# Mutations of a nanobody at its modelled interface with FixT

A tyrosine on a β-strand marks the site examined here on the bacterial nitrogen fixation protein FixT. Around it lie an isoleucine, prolines, and a rim of lysines and acidic residues. All structures and binding effects below are computed, and nothing has been measured.

Target sequence: MKIILSKSNDTYSVYVPKKDLEESVVDIAPEGGFGGTFTLANGWQLYIEPMDEEPRLPKTLDAKKL

Starting nanobody: QVQLQESGGGLVQAGGSLRLSCAASGSISNIDVDGWYRQAPGKLRELVAAITRRGRAIYADSVKGRFTISRDNAKNTVYLQMNSLKAEDTAVYYCNAIAIDGFDDYDYWGQGTQVTVSS

Here is the predicted structure of the unmutated complex.
């Protein structure tokens, strides 16, 4: 599913268009240089395919809800 | 099933302004997010601005305070007002729409419009 990943003051947030939902990222289980499992404040876990380094944010990404 | 057409690009001097338009047609009732992206030669495409169904705007840090995204639902048109333009804003600008169809989401892209900022 499509998400918009943003960063402000070293804090990540996610907007989920499908649900019109905006949540803070409260934990990351990293894989690779950037990506892996992102835990949202509402308890959702999103998997973002690992990449070599953090991309320029904000960015639209594909994520898999676990 | 969604067609997007950009317009309003061109050549402008640094410090100047342009307004880009993105007209949507087709199955537009399912669009939940409209966005503007840009790609400079030799660089990756980057998100410039997005506007949500509720009208909340998201901006790249490099354009905050200078660019404004807006949507006219009566015209099915999304605008990007670009003020205080800099040479580093030179890129092809693409409009994008994220549409929801049941459990799936799809993105649609325009063909792009060139913005060139001369110093």
């Amino acid at each position: 599913m499509k998400i918009i990943l943003s960063k402000s003051n070293d804090t990540y947030s996610v907007y989920v268009p499908k649900k019109d939902l905006e949540e803070s990222v409260v934990d990351i289980a990293p894989e690779g240089g950037f990506g892996g499992t992102f835990t949202l404040a509402n308890g959702w876990q999103l998997y973002i395919e690992p990449m070599d380094e953090e991309p320029r944010l904000p960015k639209t990404l594909d994520a898999k809800k676990l | 099933q969604v067609q997007l057409q950009e317009s309003g690009g061109g050549l402008v001097q640094a410090g100047g302004s342009l307004r880009l338009s993105c007209a949507a047609s087709g199955s537009i009732s399912n669009i939940d997010v409209d966005g503007w992206y840009r790609q400079a030669p030799g660089k990756l495409r980057e998100l410039v601005a997005a506007i949500t169904r509720r009208g909340r705007a998201i901006y790249a840090d490099s354009v905050k305070g200078r660019f404004t995204i807006s949507r006219d639902n009566a015209k099915n048109t999304v605008y990007l007002q670009m003020n205080s333009l800099k040479a580093e804003d030179t890129a092809v600008y693409y409009c994008n729409a994220i549409a929801i169809d049941g459990f799936d989401d799809y993105d649609y892209w325009g063909q792009g419009t060139q913005v060139t900022v001369s110093s």

Residues are numbered sequentially along each chain, not by an antibody scheme, and all mutations are in the nanobody. In the starting model, its CDR2 covers target I4, Y15 and P58 and pairs with target D20 and E22. CDR3 meets target M1, K2, P17 and K18, while the framework reaches target R56, P58 and T60.

## 1. D105E

The D105E variant is predicted to bind about as strongly as the starting design, which is retained. In CDR3, either acid lies against target M1 and K2 and hydrogen-bonds to the K2 backbone. The longer glutamate also touches target K18, without evident benefit.

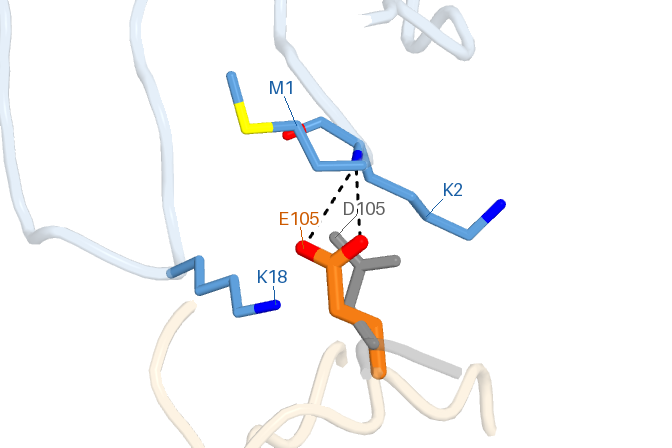
D105E beside target M1, K2 and K18, with the old side chain in gray, the new one in orange and target residues in blue. Each close-up shows one of several predicted models, with close polar atoms joined by dashes; only those that persist from model to model count as bonds in the text.

## 2. D32R

Predicted binding under D32R is improved, and this variant becomes the best design so far. The CDR1 aspartate only grazes target P17, and the arginine has no stable partner in this model, but the pose shifts. The backbone of binder R53 now bonds to target D20, and binder Y37 and L47 settle against target T60 and I4, respectively. Binder V33 leaves target P17, and binder E46 leaves target R56. The gain may come from this repositioning.

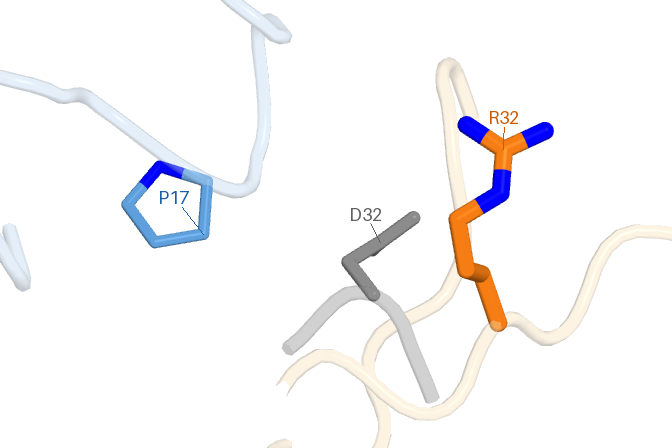
D32R with target P17.

## 3. T52F/I98E

T52F/I98E gives a looser predicted binder than the best design so far and is dropped. In CDR2, phenylalanine keeps the threonine's contact with target Y15 and adds E22. In CDR3, glutamate stays against target P17 and adds a salt bridge to K2. However, binder L47 loses target I4 and binder I58 loses target Y15. This lost packing may outweigh the additions, though neither mutation can be singled out.

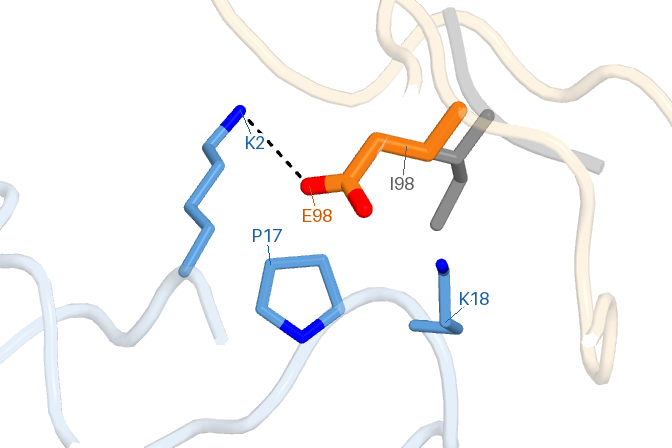
I98E with target K2, P17 and K18.

## 4. D105F

In silico, the affinity of the D105F variant declines sharply, and it is discarded. In the best design so far, binder D105 forms a salt bridge with target K18, which phenylalanine cannot do. No reliable pose emerges for the variant. Since glutamate is tolerated here, this lysine-rich edge probably suits an acid better than a bulky ring.

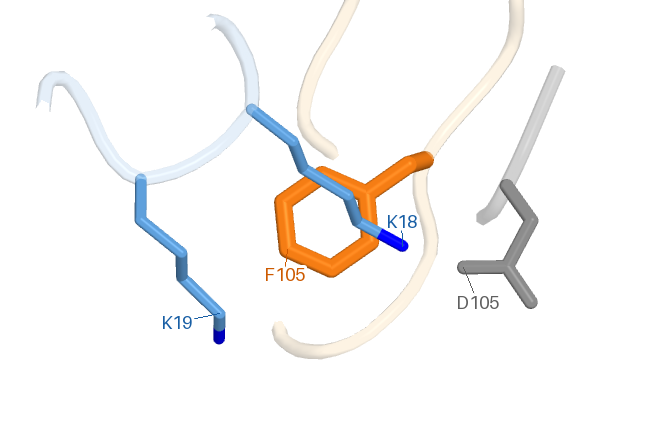
D105F, laid onto the earlier design's pose, with target K18 and K19.

## 5. R54K/D101Y

The R54K/D101Y variant is expected to bind more strongly than the best design so far, and both mutations join D32R. At CDR2 position 54, an arginine that by now lacks a stable partner becomes a lysine that brushes target D20. At CDR3 position 101, the aspartate grazes target K18, whereas the tyrosine makes no lasting contact. These faint changes do not explain the gain or show which mutation supplies it.

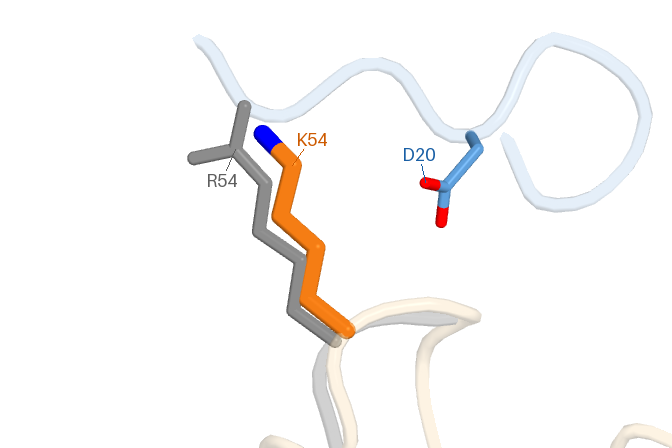
R54K with target D20.

## 6. R53I/A99E

Modelled binding under R53I/A99E is impaired, so neither mutation is kept. In CDR2, isoleucine still rests against target D20 but lacks the backbone hydrogen bond that the arginine makes to it. In CDR3, residue 99 only skims target K18 as either alanine or glutamate. Binder Y101 gains contacts with target K18 and K19, while binder D105 loses its salt bridge to K18. The lost polar bonds may account for the decline.

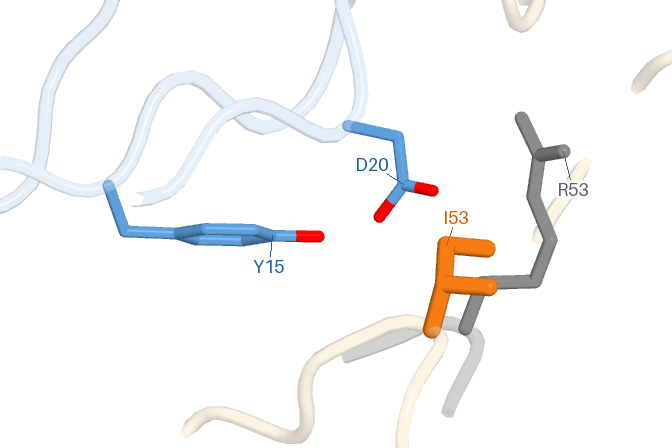
R53I with target Y15 and D20.

## 7. D34N/I58L

D34N/I58L yields a weaker predicted binder and is set aside. In CDR1, D34 pairs with target K2 and lies against P17, and asparagine does neither. In CDR2, I58 covers target I4, Y15 and P58, whereas leucine merely grazes I4 and S6. Binder R32 gains contacts with target Y15, P17 and K18, but framework packing on target I4 and T60 is lost, as is the bond from binder R53 to target D20. Either mutation could be responsible.

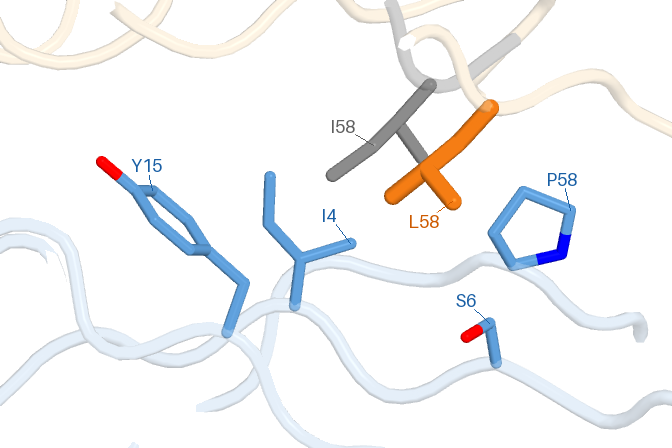
I58L with target I4, S6, Y15 and P58.

## 8. I28T

The computed affinity of the I28T variant falls below that of the best design so far, which stays. Neither side chain at this CDR1 position holds a contact with FixT. Even so, binder D34 loses its salt bridge to target K2, and binder I98 and D105 let go of target K18, although the backbone of binder F103 gains a bond to it. The isoleucine may help hold the loops in shape.

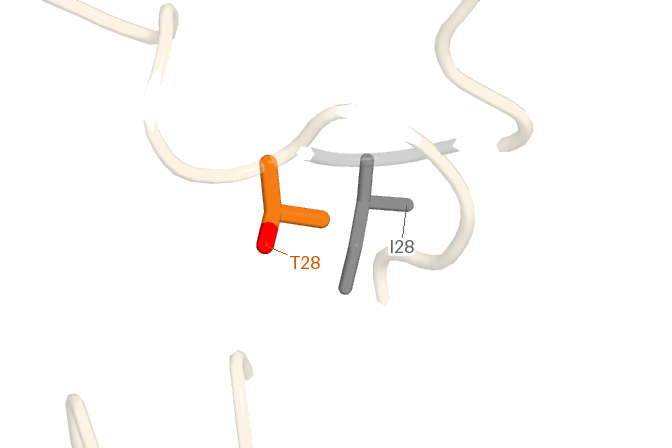
I28T, with the old binder laid onto the new pose and no target residue close enough to draw.

## 9. D107E

The D107E variant is predicted to bind less strongly and is not adopted. Both acids at this CDR3 position form a salt bridge with target K2. Binder R32 gains a hydrogen bond to target Y15 and binder D61 touches target R56, but binder D105 separates from target K18. The extra methylene may preserve the local charge pair at the cost of a neighbouring one.

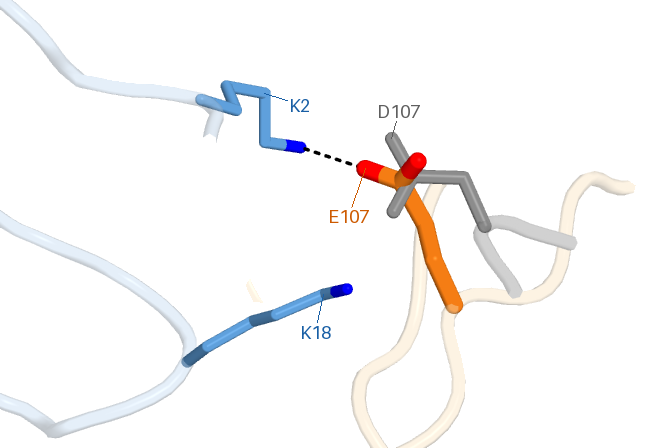
D107E with target K2 and K18.

## 10. R32N/T52V

Predicted binding under R32N/T52V is severely impaired, and the pair is dropped. In the best design so far, binder R32 hydrogen-bonds to the backbone of target P17. Asparagine keeps that bond and adds packing, while valine, like threonine, rests on target Y15. Binder V33 and E46 regain contacts, but binder D34, Y37 and L47 lose their holds on target K2, T60 and I4, respectively. This partly reverses the changes seen with D32R, though T52V may share responsibility.

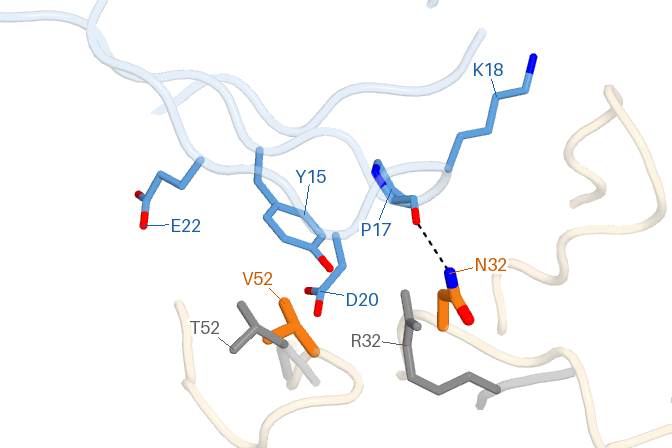
R32N/T52V with target Y15, P17, K18, D20 and E22.

## 11. I28T/D107E

I28T/D107E produces a looser modelled binder, as each mutation does alone, and is not kept. Residue 28 remains out of contact, and residue 107 still pairs with target K2. Binder R32 and V33 gain contacts around target Y15, P17 and K18, but the D34 salt bridge and the framework packing on target I4 and T60 disappear. Neither mutation rescues the other.

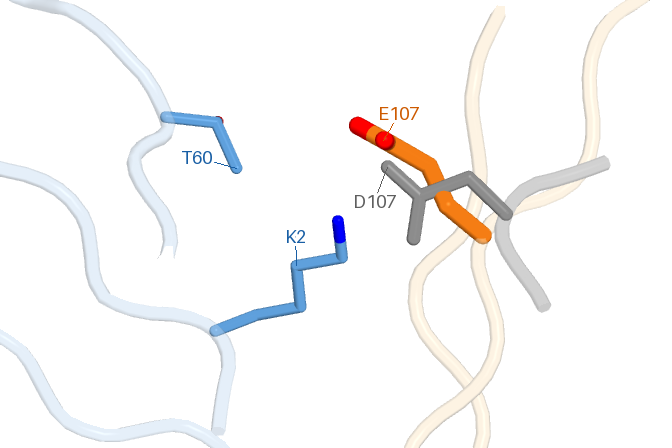
D107E, with the old binder laid onto the new pose, beside target K2 and T60.

## 12. I58G

In silico, affinity drops steeply with I58G, which is discarded. Glycine removes the side chain that spans target I4, Y15 and P58, and the variant cannot be placed on FixT with confidence. Filling this hydrophobic patch appears central to the interface.

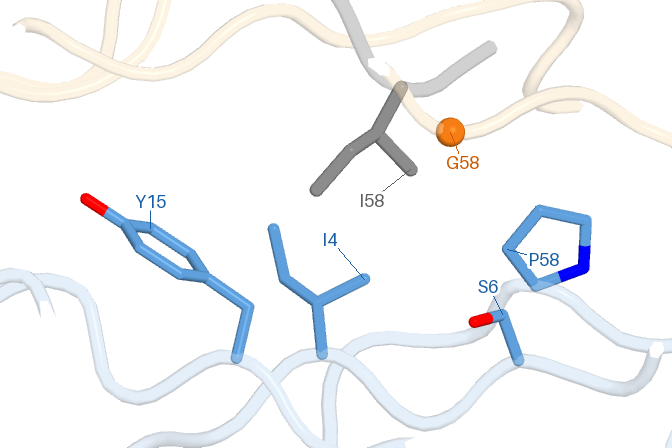
I58G with target I4, S6, Y15 and P58.

## 13. A50W

The A50W variant is expected to bind far less strongly than the best design so far, which stands. The CDR2 alanine hardly reaches target I4, whereas tryptophan presses against I4, Y15 and P17. Meanwhile, binder D34, Y37 and I98 lose contacts with target K2, T60 and K18, respectively. The large ring probably wedges the surrounding surfaces apart.

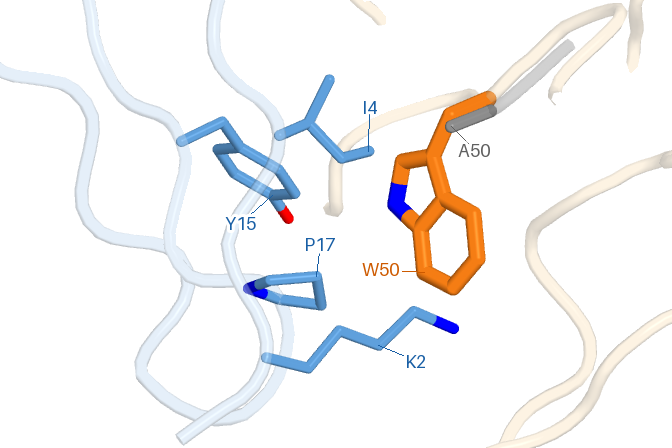
A50W with target K2, I4, Y15 and P17.

## 14. I58M

Computed binding under I58M is impaired, and isoleucine is retained. Methionine maintains contact with target I4 and Y15 but loses P58. As leucine and glycine also fail to cover the whole patch, isoleucine's β-branched shape seems to matter alongside its hydrophobicity.

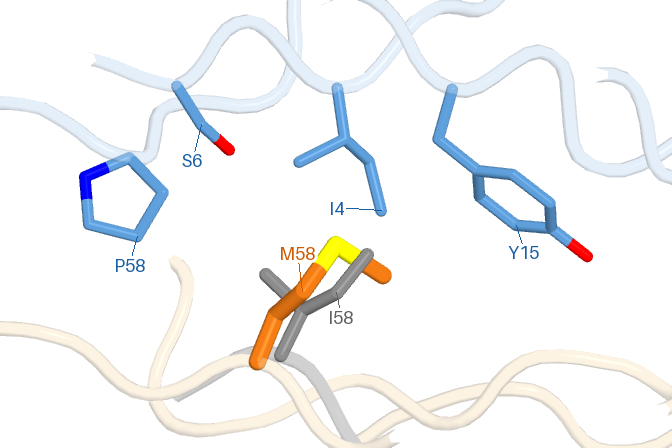
I58M with target I4, S6, Y15 and P58.

## 15. D34T

D34T gives about as tight a predicted binder as the best design so far, which remains unchanged. Threonine gives up the aspartate's salt bridge to target K2 and its contact with P17. Surrounding contacts rearrange as in D34N/I58L, with binder R32 gaining on target Y15, P17 and K18, perhaps in compensation. The salt bridge thus looks dispensable, which hints that I58L contributes to that earlier decline.

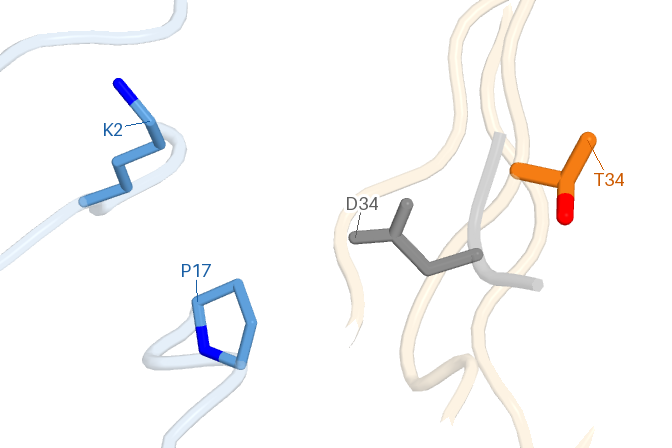
D34T with target K2 and P17.

## 16. R53G

The modelled affinity of the R53G variant improves over the best design so far, and the mutation is carried forward. Glycine loses the arginine's packing against target D20 but keeps the backbone hydrogen bond. Binder K54 now forms a salt bridge with D20, and binder R32 lies against it too. Removing the side chain probably gives these neighbours room to approach.

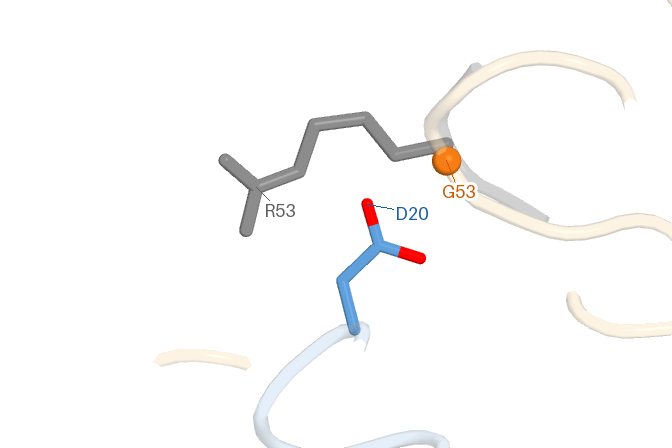
R53G with target D20.

## 17. R32L

The R32L variant is predicted to bind less strongly, so arginine stays. Leucine exchanges the hydrogen bond to the target P17 backbone and the contact with D20 for packing on P17 and K18, and the backbone of binder F103 gains a bond to K18. A long, positive hydrogen-bond donor seems better suited to a spot between a backbone carbonyl and an acid.

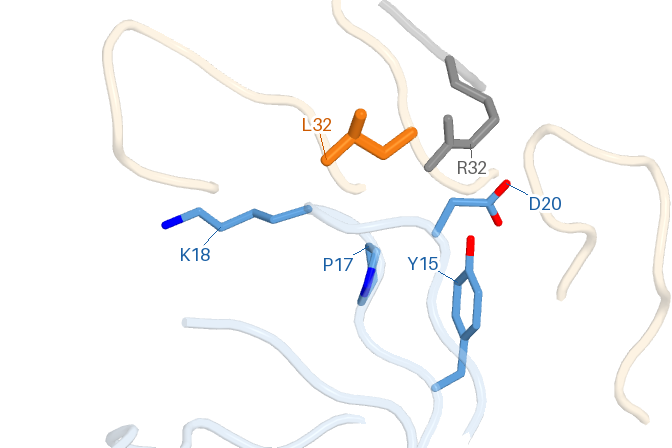
R32L with target Y15, P17, K18 and D20.

## 18. D34L

Predicted binding under D34L is greatly impaired, and it is not adopted. Leucine loses the salt bridge to target K2 and finds no stable partner. Binder Y37 parts from target K2 and T60, and binder L47 from target I4, despite gains by binder R32 and V33. Threonine loses the same bridge without penalty in an earlier background, so leucine's bulk or lack of polarity is the likelier cause, although the contacts do not settle this.

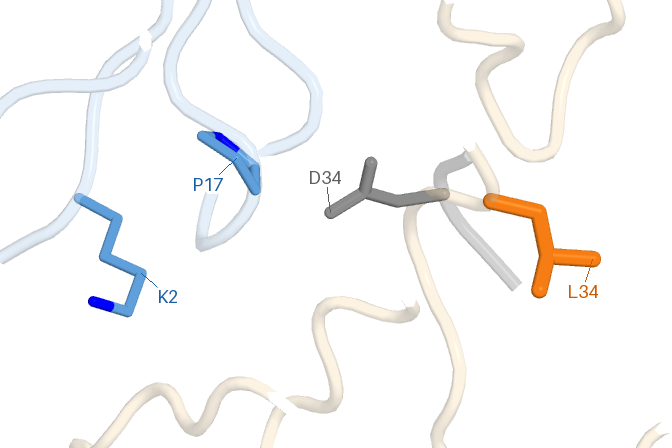
D34L with target K2 and P17.

## 19. G53V

G53V makes a much looser modelled binder, and glycine is retained. Valine keeps the backbone bond to target D20 and adds packing against it, but binder R32 and K54 both lose D20, and binder R56 loses its packing on target E22. As with arginine, a side chain here appears to obstruct more useful contacts.

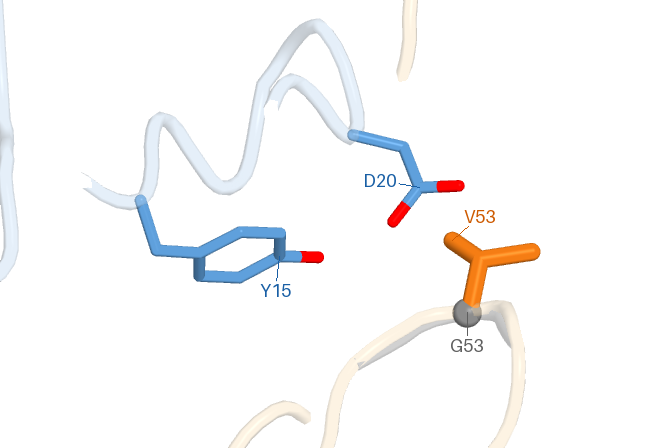
G53V with target Y15 and D20.

## The final design and what FixT favors

The best design overall is D32R/R53G/R54K/D101Y. It is predicted to bind far more strongly than the starting nanobody, with moderate confidence in the modelled interface.

Final nanobody: QVQLQESGGGLVQAGGSLRLSCAASGSISNIRVDGWYRQAPGKLRELVAAITGKGRAIYADSVKGRFTISRDNAKNTVYLQMNSLKAEDTAVYYCNAIAIYGFDDYDYWGQGTQVTVSS

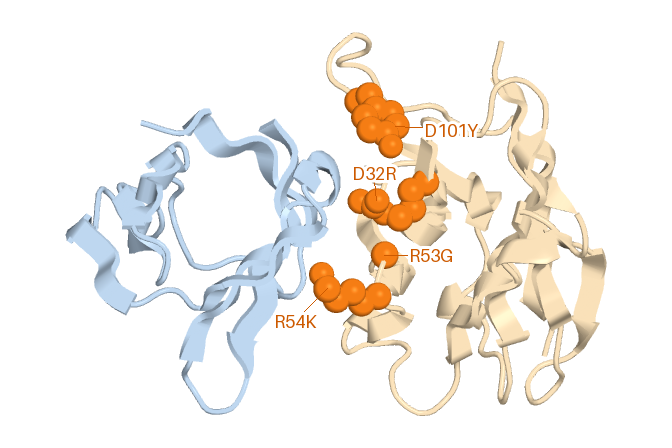
The whole final complex, with the target in pale blue, the binder in pale orange and side chains that differ from the start as orange spheres.

The predictions favor close hydrophobic coverage of target I4, Y15, P17 and P58. Binder I58 fits best among the residues tried there, supported by L47, T52 and I98, with a small residue at position 50. At target D20 and E22, they favor positive side chains at binder positions 32, 54 and 56, together with a glycine at 53 that bonds through its backbone and leaves its neighbours room.

Target K2 is met by binder D34, Y37, N96 and D107, with Y37 also bonding to target T60. The models prefer the shorter acid at binder position 107, a small polar residue at 34 and an acid at 105, although D105 has no steady contact in the final model. They disfavor bulky hydrophobic residues at 34, 50 and 105, branched side chains at 53, and threonine in place of the non-contacting I28. Above all, they argue against adding a local contact that displaces those around it.